Nanobody mutations against a tetratricopeptide repeat protein

Target, a tetratricopeptide repeat protein from Gammaproteobacteria (possibly one domain of it): MDTIIKQAIELRKEAKYQESRDLLATLLDDEKYAAKAHLHIAWSYDNQGKEQQAIEHYVLSLSGVLSSVERFDALFGLASTYRSLGLYAEALSYFEQTK

Starting nanobody, numbered sequentially along the chain like the target: QVQLQESGGGLVQAGGSLRLSCAAAGRTSSIDAVGWFRQAPGKEREFVGTMDLGIDLTYYADSVKGRFIISRDNAKNTVYLQMNSLKPEDTAVYYCAAARRPSFFSDRYNYWGQGTQVTVSS

The predicted pose of the binder on its target:
Amino acid sequence: MDTIIKQAIELRKEAKYQESRDLLATLLDDEKYAAKAHLHIAWSYDNQGKEQQAIEHYVLSLSGVLSSVERFDALFGLASTYRSLGLYAEALSYFEQTK
Amino acid sequence: QVQLQESGGGLVQAGGSLRLSCAAAGRTSSIDAVGWFRQAPGKEREFVGTMDLGIDLTYYADSVKGRFIISRDNAKNTVYLQMNSLKPEDTAVYYCAAARRPSFFSDRYNYWGQGTQVTVSS
């Protein structure tokens, strides 16, 4: 499972975004890893400038099982994505939750 | 592609200060956040701080909070790490990194500088 996420990270860094997301999708039915997979899918969409799709996956990640550090990081990413869309009230609300 | 270059490292006595610079070149429209990480010999790379470049919002590791300050030039191609009240345990290679979004995780960052050595003597 950690190997799949490491491979997906490398694919994203190589700009192979759909390949990265396809690999992460294999984890979405596993309650232990689904939230982390959604987080990495959100990162992939953000790198492509697809903010709406990124937001959907940040929200799915935050509804699942994350460590406290992963949860704070997901809130950071979600807030920054809202900020990039000009949705500053939403961005501020999520940034406040990282405190 | 984005190229990052750190500068400003060196030897400093405990209690002193240094300012690191991170200059960005290339297609900077693909980044909206900078992170600072450090790696001491024999240790894993650790998070130091990050800045969301859209609103200059910063977050710092507890070990440096209150001593280190991230800032940037209004021209927007250079980010700084002001390091105050330096301690021997701050000795490390310091890396700047860039990504689309701020993060505590080094894996989020696509672009990395080569690092600059900071050595704090007692």
């Amino acid at each position: 499972m950690d190997t799949i996420i490491k491979q997906a990270i490398e694919l994203r860094k190589e700009a192979k975004y759909q390949e990265s997301r396809d690999l992460l999708a294999t984890l979405l039915d596993d309650e232990k890893y689904a939230a982390k997979a959604h987080l990495h899918i959100a990162w992939s969409y953000d790198n492509q400038g697809k903010e709406q799709q990124a937001i959907e996956h940040y929200v799915l990640s935050l509804s699942g099982v994350l460590s406290s550090v992963e949860r704070f990081d997901a809130l950071f990413g979600l807030a920054s994505t809202y900020r990039s869309l000009g949705l500053y009230a939403e961005a501020l609300s999520y940034f406040e939750q990282t405190k | 592609q984005v190229q990052l270059q750190e500068s400003g490292g060196g030897l400093v006595q405990a209690g002193g200060s240094l300012r690191l610079s991170c200059a960005a070149a290339g297609r900077t429209s693909s980044i909206d956040a900078v992170g600072w990480f450090r790696q001491a010999p024999g240790k894993e790379r650790e998070f130091v701080g990050t800045m969301d470049l859209g609103i200059d919002l910063t977050y710092y590791a507890d070990s440096v909070k209150g001593r280190f300050i991230i800032s940037r030039d209004n021209a927007k191609n250079t980010v700084y790490l002001q390091m105050n009240s330096l301690k021997p345990e701050d000795t490390a290679v310091y890396y700047c990194a860039a990504a689309r979004r701020p993060s505590f995780f080094s894996d989020r960052y696509n672009y990395w500088g080569q690092g600059t050595q900071v050595t704090v003597s007692s």

Every structure here was computed, and every verdict on binding came from a predicted interface rather than a measurement.

The first candidate was I55M, in CDR2, where Ile55 lay against the target's Arg83 and Phe95. The change increased the binder's predicted affinity. Met55 kept Arg83 and exchanged Phe95 for the target's Tyr88 and Leu92, so its longer, flexible side chain probably suited that hydrophobic patch. This design became the reference, the best so far and the basis for further mutations.

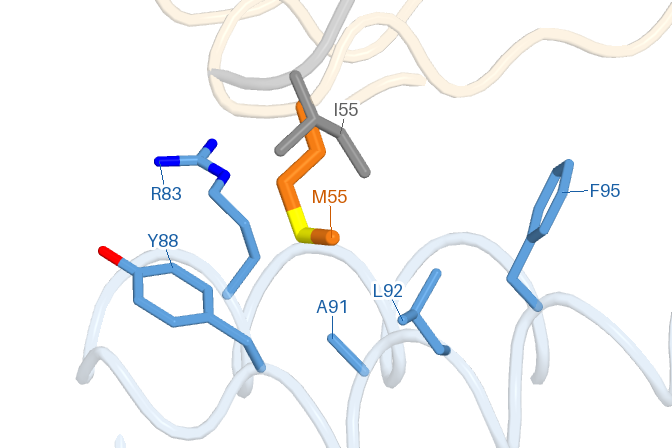
I55M beside target Arg83, Tyr88, Leu92 and Phe95, with the old side chain gray, the new one orange and target residues blue. Only one of the repeated predictions is pictured each time, with dashes for its possible hydrogen bonds; the text goes by what most predictions agree on, which may be fewer bonds.

Y59W replaced a CDR2 tyrosine that rested on target Phe76 and Thr98. With it, the binder was predicted to bind far less avidly. Trp59 added contacts with target Phe95 and Lys99 and a hydrogen bond to Thr98, but binder Asp52 lost its hydrogen bond to target Ser80, and Met55 left Tyr88. The larger ring may have made its contacts by displacing more valuable ones.

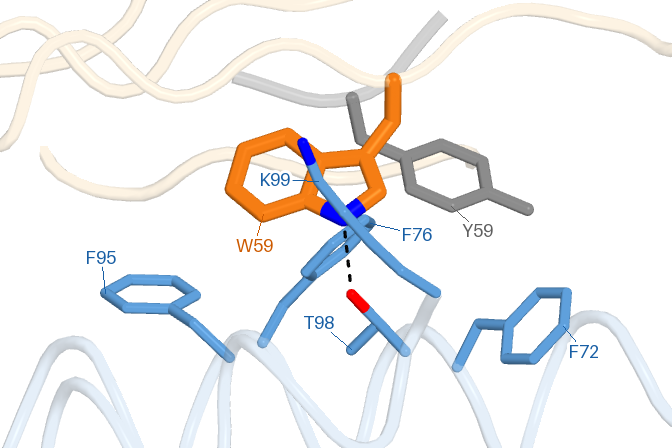
Y59W with target Phe72, Phe76, Phe95, Thr98 and Lys99.

D52W altered the CDR2 aspartate that hydrogen-bonded to target Ser80 and formed a salt bridge with Arg83. Modelling placed it far below the reference. Trp52 lay against target Phe76, Ala79 and Ser80 without either polar bond, and binder Asp32 also lost its bridge to Arg83. Aromatic packing was apparently a poor substitute for charge pairing here.

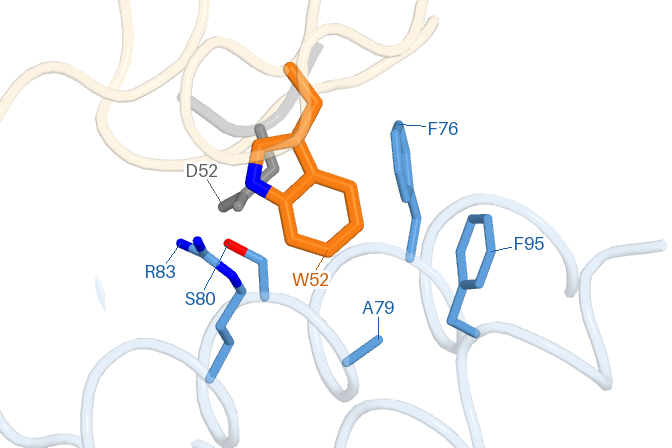
D52W among target Phe76, Ala79, Ser80, Arg83 and Phe95.

D32L changed the CDR1 aspartate, the other salt-bridge partner of target Arg83. Predicted affinity fell sharply. Leu32 only grazed the target's Arg83 and Ser84. Leucine is close to aspartate in size but uncharged, which suggested that the carboxylate was what mattered.

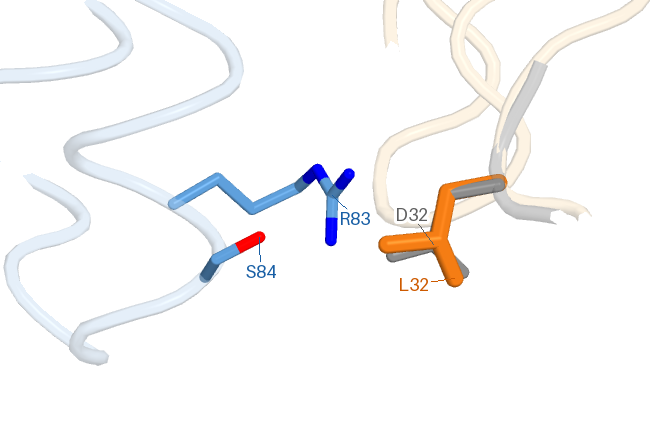
D32L next to target Arg83 and Ser84.

R101F replaced a CDR3 arginine that packed against target Asp46, Ser80 and Thr81, formed salt bridges with Asp46 and Glu51, and hydrogen-bonded to Thr81 and Ser84, despite the like charge of nearby Arg83. The binder was expected to bind much less avidly. Phe101 preserved the packing but none of the polar bonds, so this site seemed to need the charge and hydrogen-bond donors of arginine as well as its bulk.

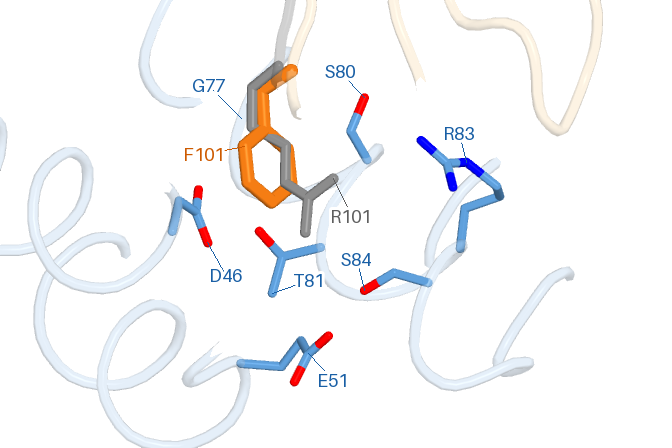
R101F with target Asp46, Glu51, Ser80, Thr81, Arg83 and Ser84.

D107E lengthened a CDR3 residue that touched target Ile9 and made a backbone hydrogen bond to Arg12. The prediction put it above the reference. Glu107 retained both contacts and also reached target Trp43, although binder Arg108 lost its salt bridge to Asp46. The extra methylene plausibly improved packing while preserving the charge. The reference now carried I55M + D107E.

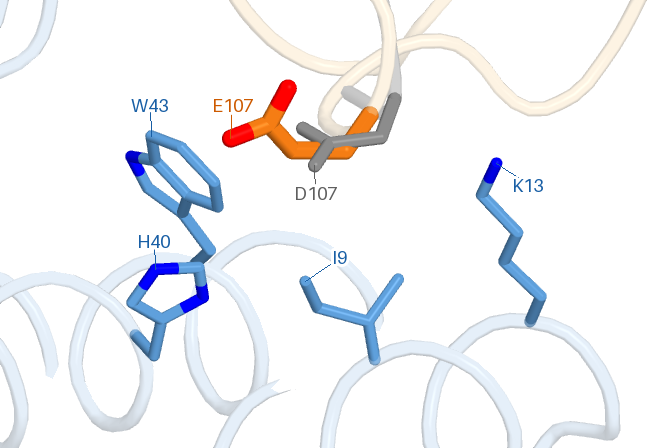
D107E near target Ile9, Lys13, His40 and Trp43.

F104A removed a CDR3 ring that sat against target Phe72, Asp73 and Phe76, at a position whose backbone hydrogen-bonded to Asp73. Computed affinity dropped steeply. Ala104 held the backbone bond and nothing else, pointing to the lost packing against the target's phenylalanines as the likely cause.

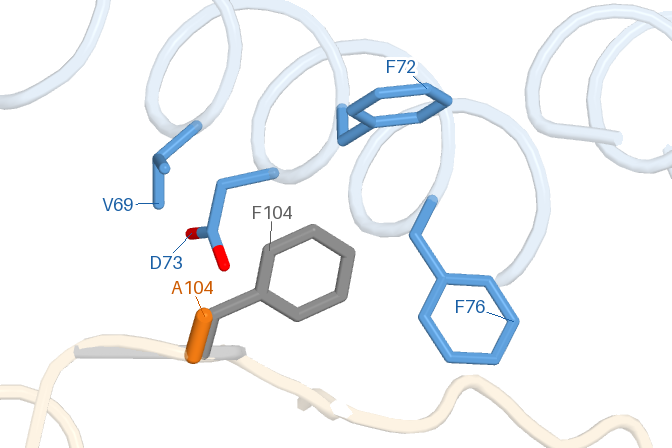
F104A with target Val69, Phe72, Asp73 and Phe76.

D56G changed a CDR2 residue with no lasting contact with the target. The binder was predicted to bind about as before. Gly56 made no steady contact either, consistent with a position outside the interface, and the reference was unchanged.

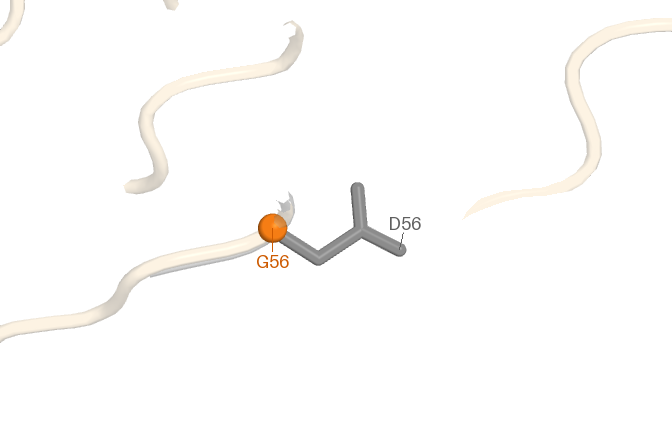
D56G, with no target residue close enough to be drawn.

R100Q + F105V + E107H + R108F recast much of CDR3. Arg100 had touched target Asp46 and Asn47, while Phe105 covered Trp43, Val69, Glu70 and Asp73. Glu107 had engaged Ile9, Arg12 and Trp43, and Arg108 had lain on Trp43 and hydrogen-bonded to Asn47. The candidate was computed to fall far below the reference. No reliable binding arrangement emerged, so the new contacts were unknown. Changing three residues around target Trp43 at once may have been too much, but no single mutation could be blamed.

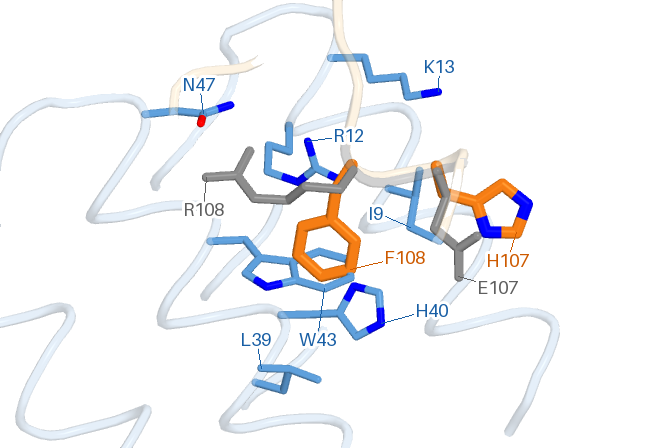
E107H + R108F, laid onto the earlier design's pose, with target Ile9, Arg12, Lys13, Trp43 and Asn47.

D56G + R100K + S103A + F105N revisited the non-contacting Asp56, along with Arg100 beside target Asp46 and Asn47, and Phe105 on the patch around Trp43. It also removed the hydrogen bond from binder Ser103 to target Asp73. Together, the changes raised predicted affinity. Lys100 still touched Asp46, Ala103 made only glancing contacts, and Asn105 formed a backbone hydrogen bond to Asp73.

Elsewhere, binder Asp52 gained contact with target Phe76, Phe104 reached Val69, and Tyr59 moved from Phe76 and Thr98 to Phe72, while Arg101 lost its bridge to Glu51. Smaller CDR3 side chains may have let the loops settle differently. D56G alone had been neutral and the other three were not isolated, so the credit belonged to the set. All four entered the reference.

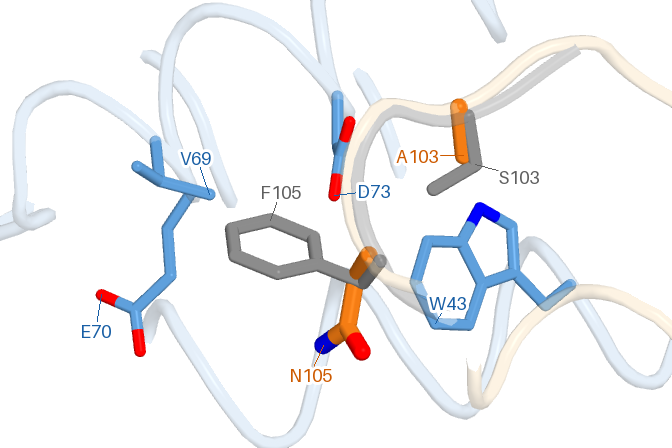
S103A + F105N beside target Trp43, Val69, Glu70 and Asp73.

D52A + L57M + E107P + R108P touched both CDR2 and CDR3. Asp52 had bonded to target Ser80 and Arg83, and Leu57 had rested on Phe76 and Phe95. Glu107, in this reference, also formed a salt bridge with target Lys13, and Arg108 met Trp43 and Asn47. The binder was predicted to bind far less avidly, and the model could not place it with confidence. Lost charge pairs and the backbone restrictions of consecutive prolines were both plausible causes.

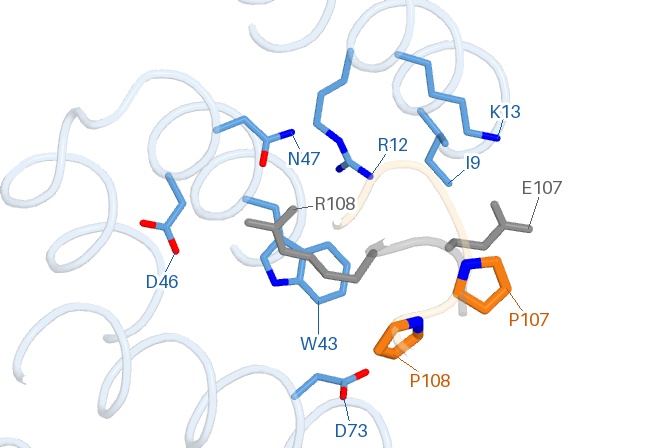
E107P + R108P with target Ile9, Arg12, Lys13, Trp43 and Asn47.

D52E + P102T + A103W + E107K altered Asp52 at target Ser80 and Arg83, Pro102 against Phe76 and Ser80, the lightly contacting Ala103, and Glu107 at Ile9, Arg12 and Lys13. Modelling ranked it far beneath the reference, again without a dependable pose. A lysine facing target Arg12 and Lys13 could have been repelled, and tryptophan could have crowded the loop, but the effects could not be separated.

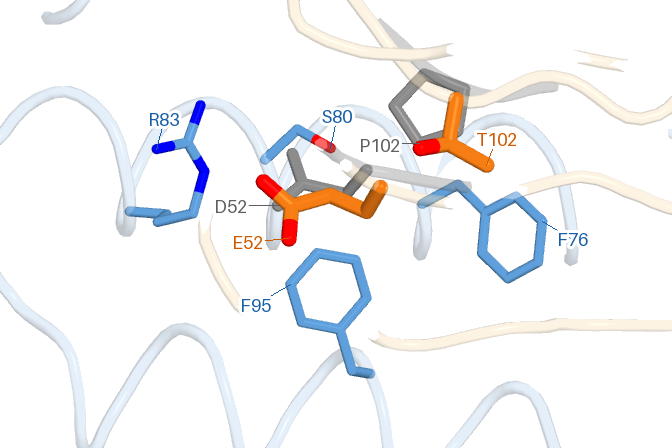
D52E + P102T near target Phe76, Ser80, Arg83 and Phe95.

G54D + Y59H + K100S + Y109V changed two binder residues at the margins, Gly54 near target Arg83 and Tyr109 near Lys13, plus Tyr59 on Phe72 and Lys100 on Asp46. Predicted affinity decreased greatly. The complex was too uncertain for contacts to explain why, though Gly54 may have supported a loop shape that aspartate could not easily adopt.

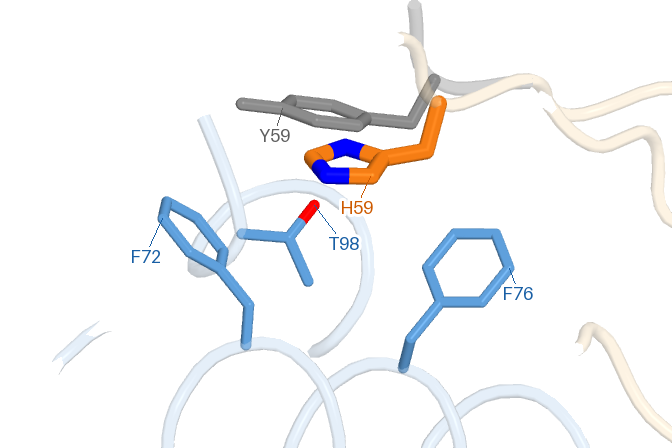
Y59H with target Phe72, Phe76 and Thr98.

R101K + R108Y + Y109R + N110E replaced Arg101, bonded to target Asp46 and Thr81, and Arg108, at Trp43 and Asn47. It also replaced the marginal Tyr109 and Asn110, which hydrogen-bonded to target Arg12. The binder was expected to bind far less avidly, and no trustworthy pose was found. Lysine keeps arginine's charge without its broad hydrogen-bonding group, but with three other mutations present its contribution remained unknown.

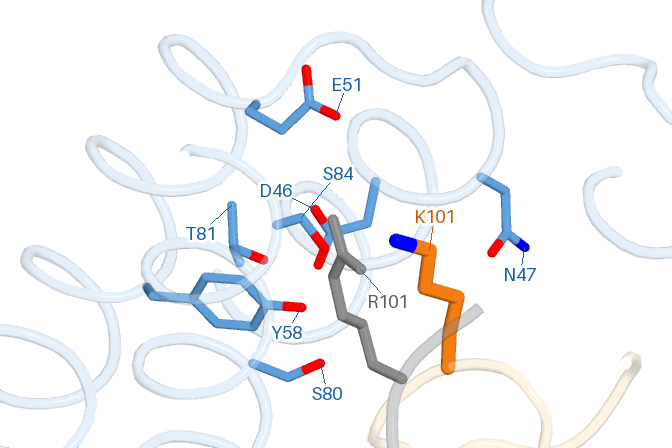
R101K with target Asp46, Asn47, Glu51, Ser80, Thr81 and Ser84.

Y59W was then applied to the current reference, where Tyr59 lay against target Phe72. The prediction placed it far below that reference. Trp59 again reached target Phe76, Phe95, Thr98 and Lys99, while binder Thr50 and Asp52 lost Phe76 and Met55 lost Tyr88. Seen in two backgrounds, the result supported the idea that tryptophan disturbed the seating of CDR2.

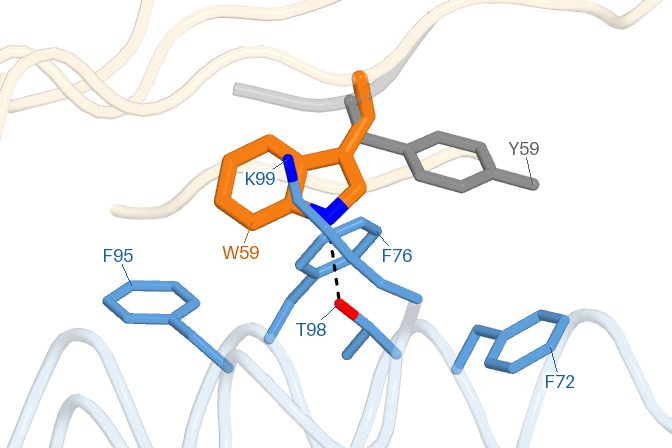
Y59W in the later background, with target Phe72, Phe76, Phe95, Thr98 and Lys99.

D32Y + D52L + R101S + N110L removed both aspartates paired with target Arg83, the arginine paired with Asp46, and the asparagine bonded to Arg12. Computed affinity was much lower. Leu52 lay against target Phe95, and the other three new residues only brushed the surface. Losing three salt bridges was the likely reason, in keeping with the earlier single mutations at binder positions 32, 52 and 101.

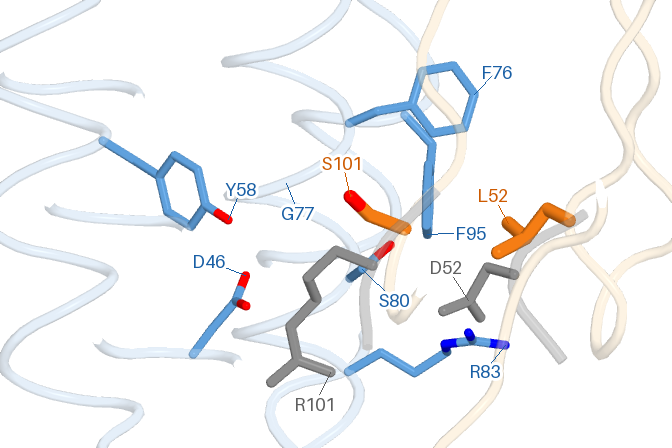
D52L + R101S with target Asp46, Phe76, Gly77, Ser80, Arg83 and Phe95.

N110A removed the CDR3 side chain that hydrogen-bonded to target Arg12. The binder was predicted to bind much as before. Ala110 barely reached target Lys13, and binder Glu107 lost its salt bridge to that lysine. Both bonds therefore appeared to contribute little, and the reference kept Asn110.

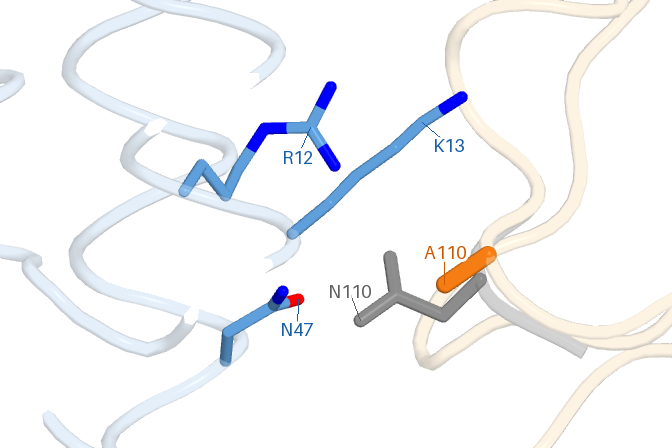
N110A near target Arg12, Lys13 and Asn47.

The best design overall carried I55M + D56G + R100K + S103A + F105N + D107E. It had a confidently modelled interface and was predicted to bind far better than the starting nanobody.

Final sequence: QVQLQESGGGLVQAGGSLRLSCAAAGRTSSIDAVGWFRQAPGKEREFVGTMDLGMGLTYYADSVKGRFIISRDNAKNTVYLQMNSLKPEDTAVYYCAAAKRPAFNSERYNYWGQGTQVTVSS

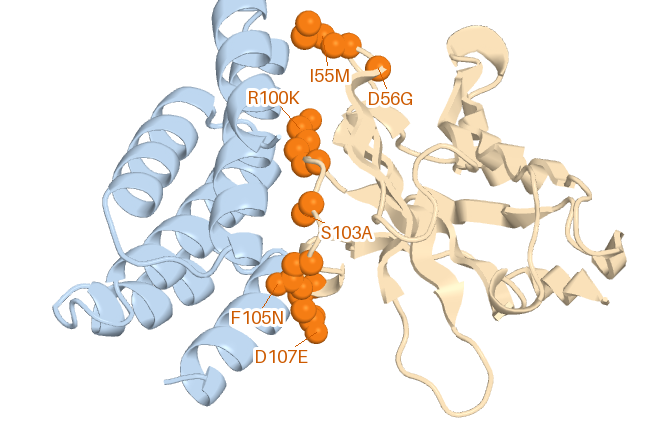
The whole final complex, with the target pale blue, the binder pale orange and side chains that differ from the start shown as orange spheres.

The predictions favored a binder that matched the charges on the target's helices and covered the hydrophobic surface beside them. Target Arg83 was best served by aspartates at binder positions 32 and 52, the latter also bonding to Ser80. Target Asp46 and Thr81 called for arginine at 101, although its bridge to Glu51 seemed dispensable. The surface around target Phe72 and Phe76 favored keeping the Phe104 ring, with Thr50, Leu57, Tyr59 and Pro102 packing alongside.

Methionine was preferred to isoleucine at binder position 55, against target Tyr88 and Leu92, and glutamate to aspartate at 107, beside Ile9 and Arg12. Lys100, Ala103 and Asn105 were favored as a group, while Gly56 and Ala110 were each tolerated. The predictions argued against hydrophobic replacements at binder positions 32, 52 and 101, against stripping the ring from 104, and against tryptophan at 59, whose extra contacts came with much weaker modelled binding.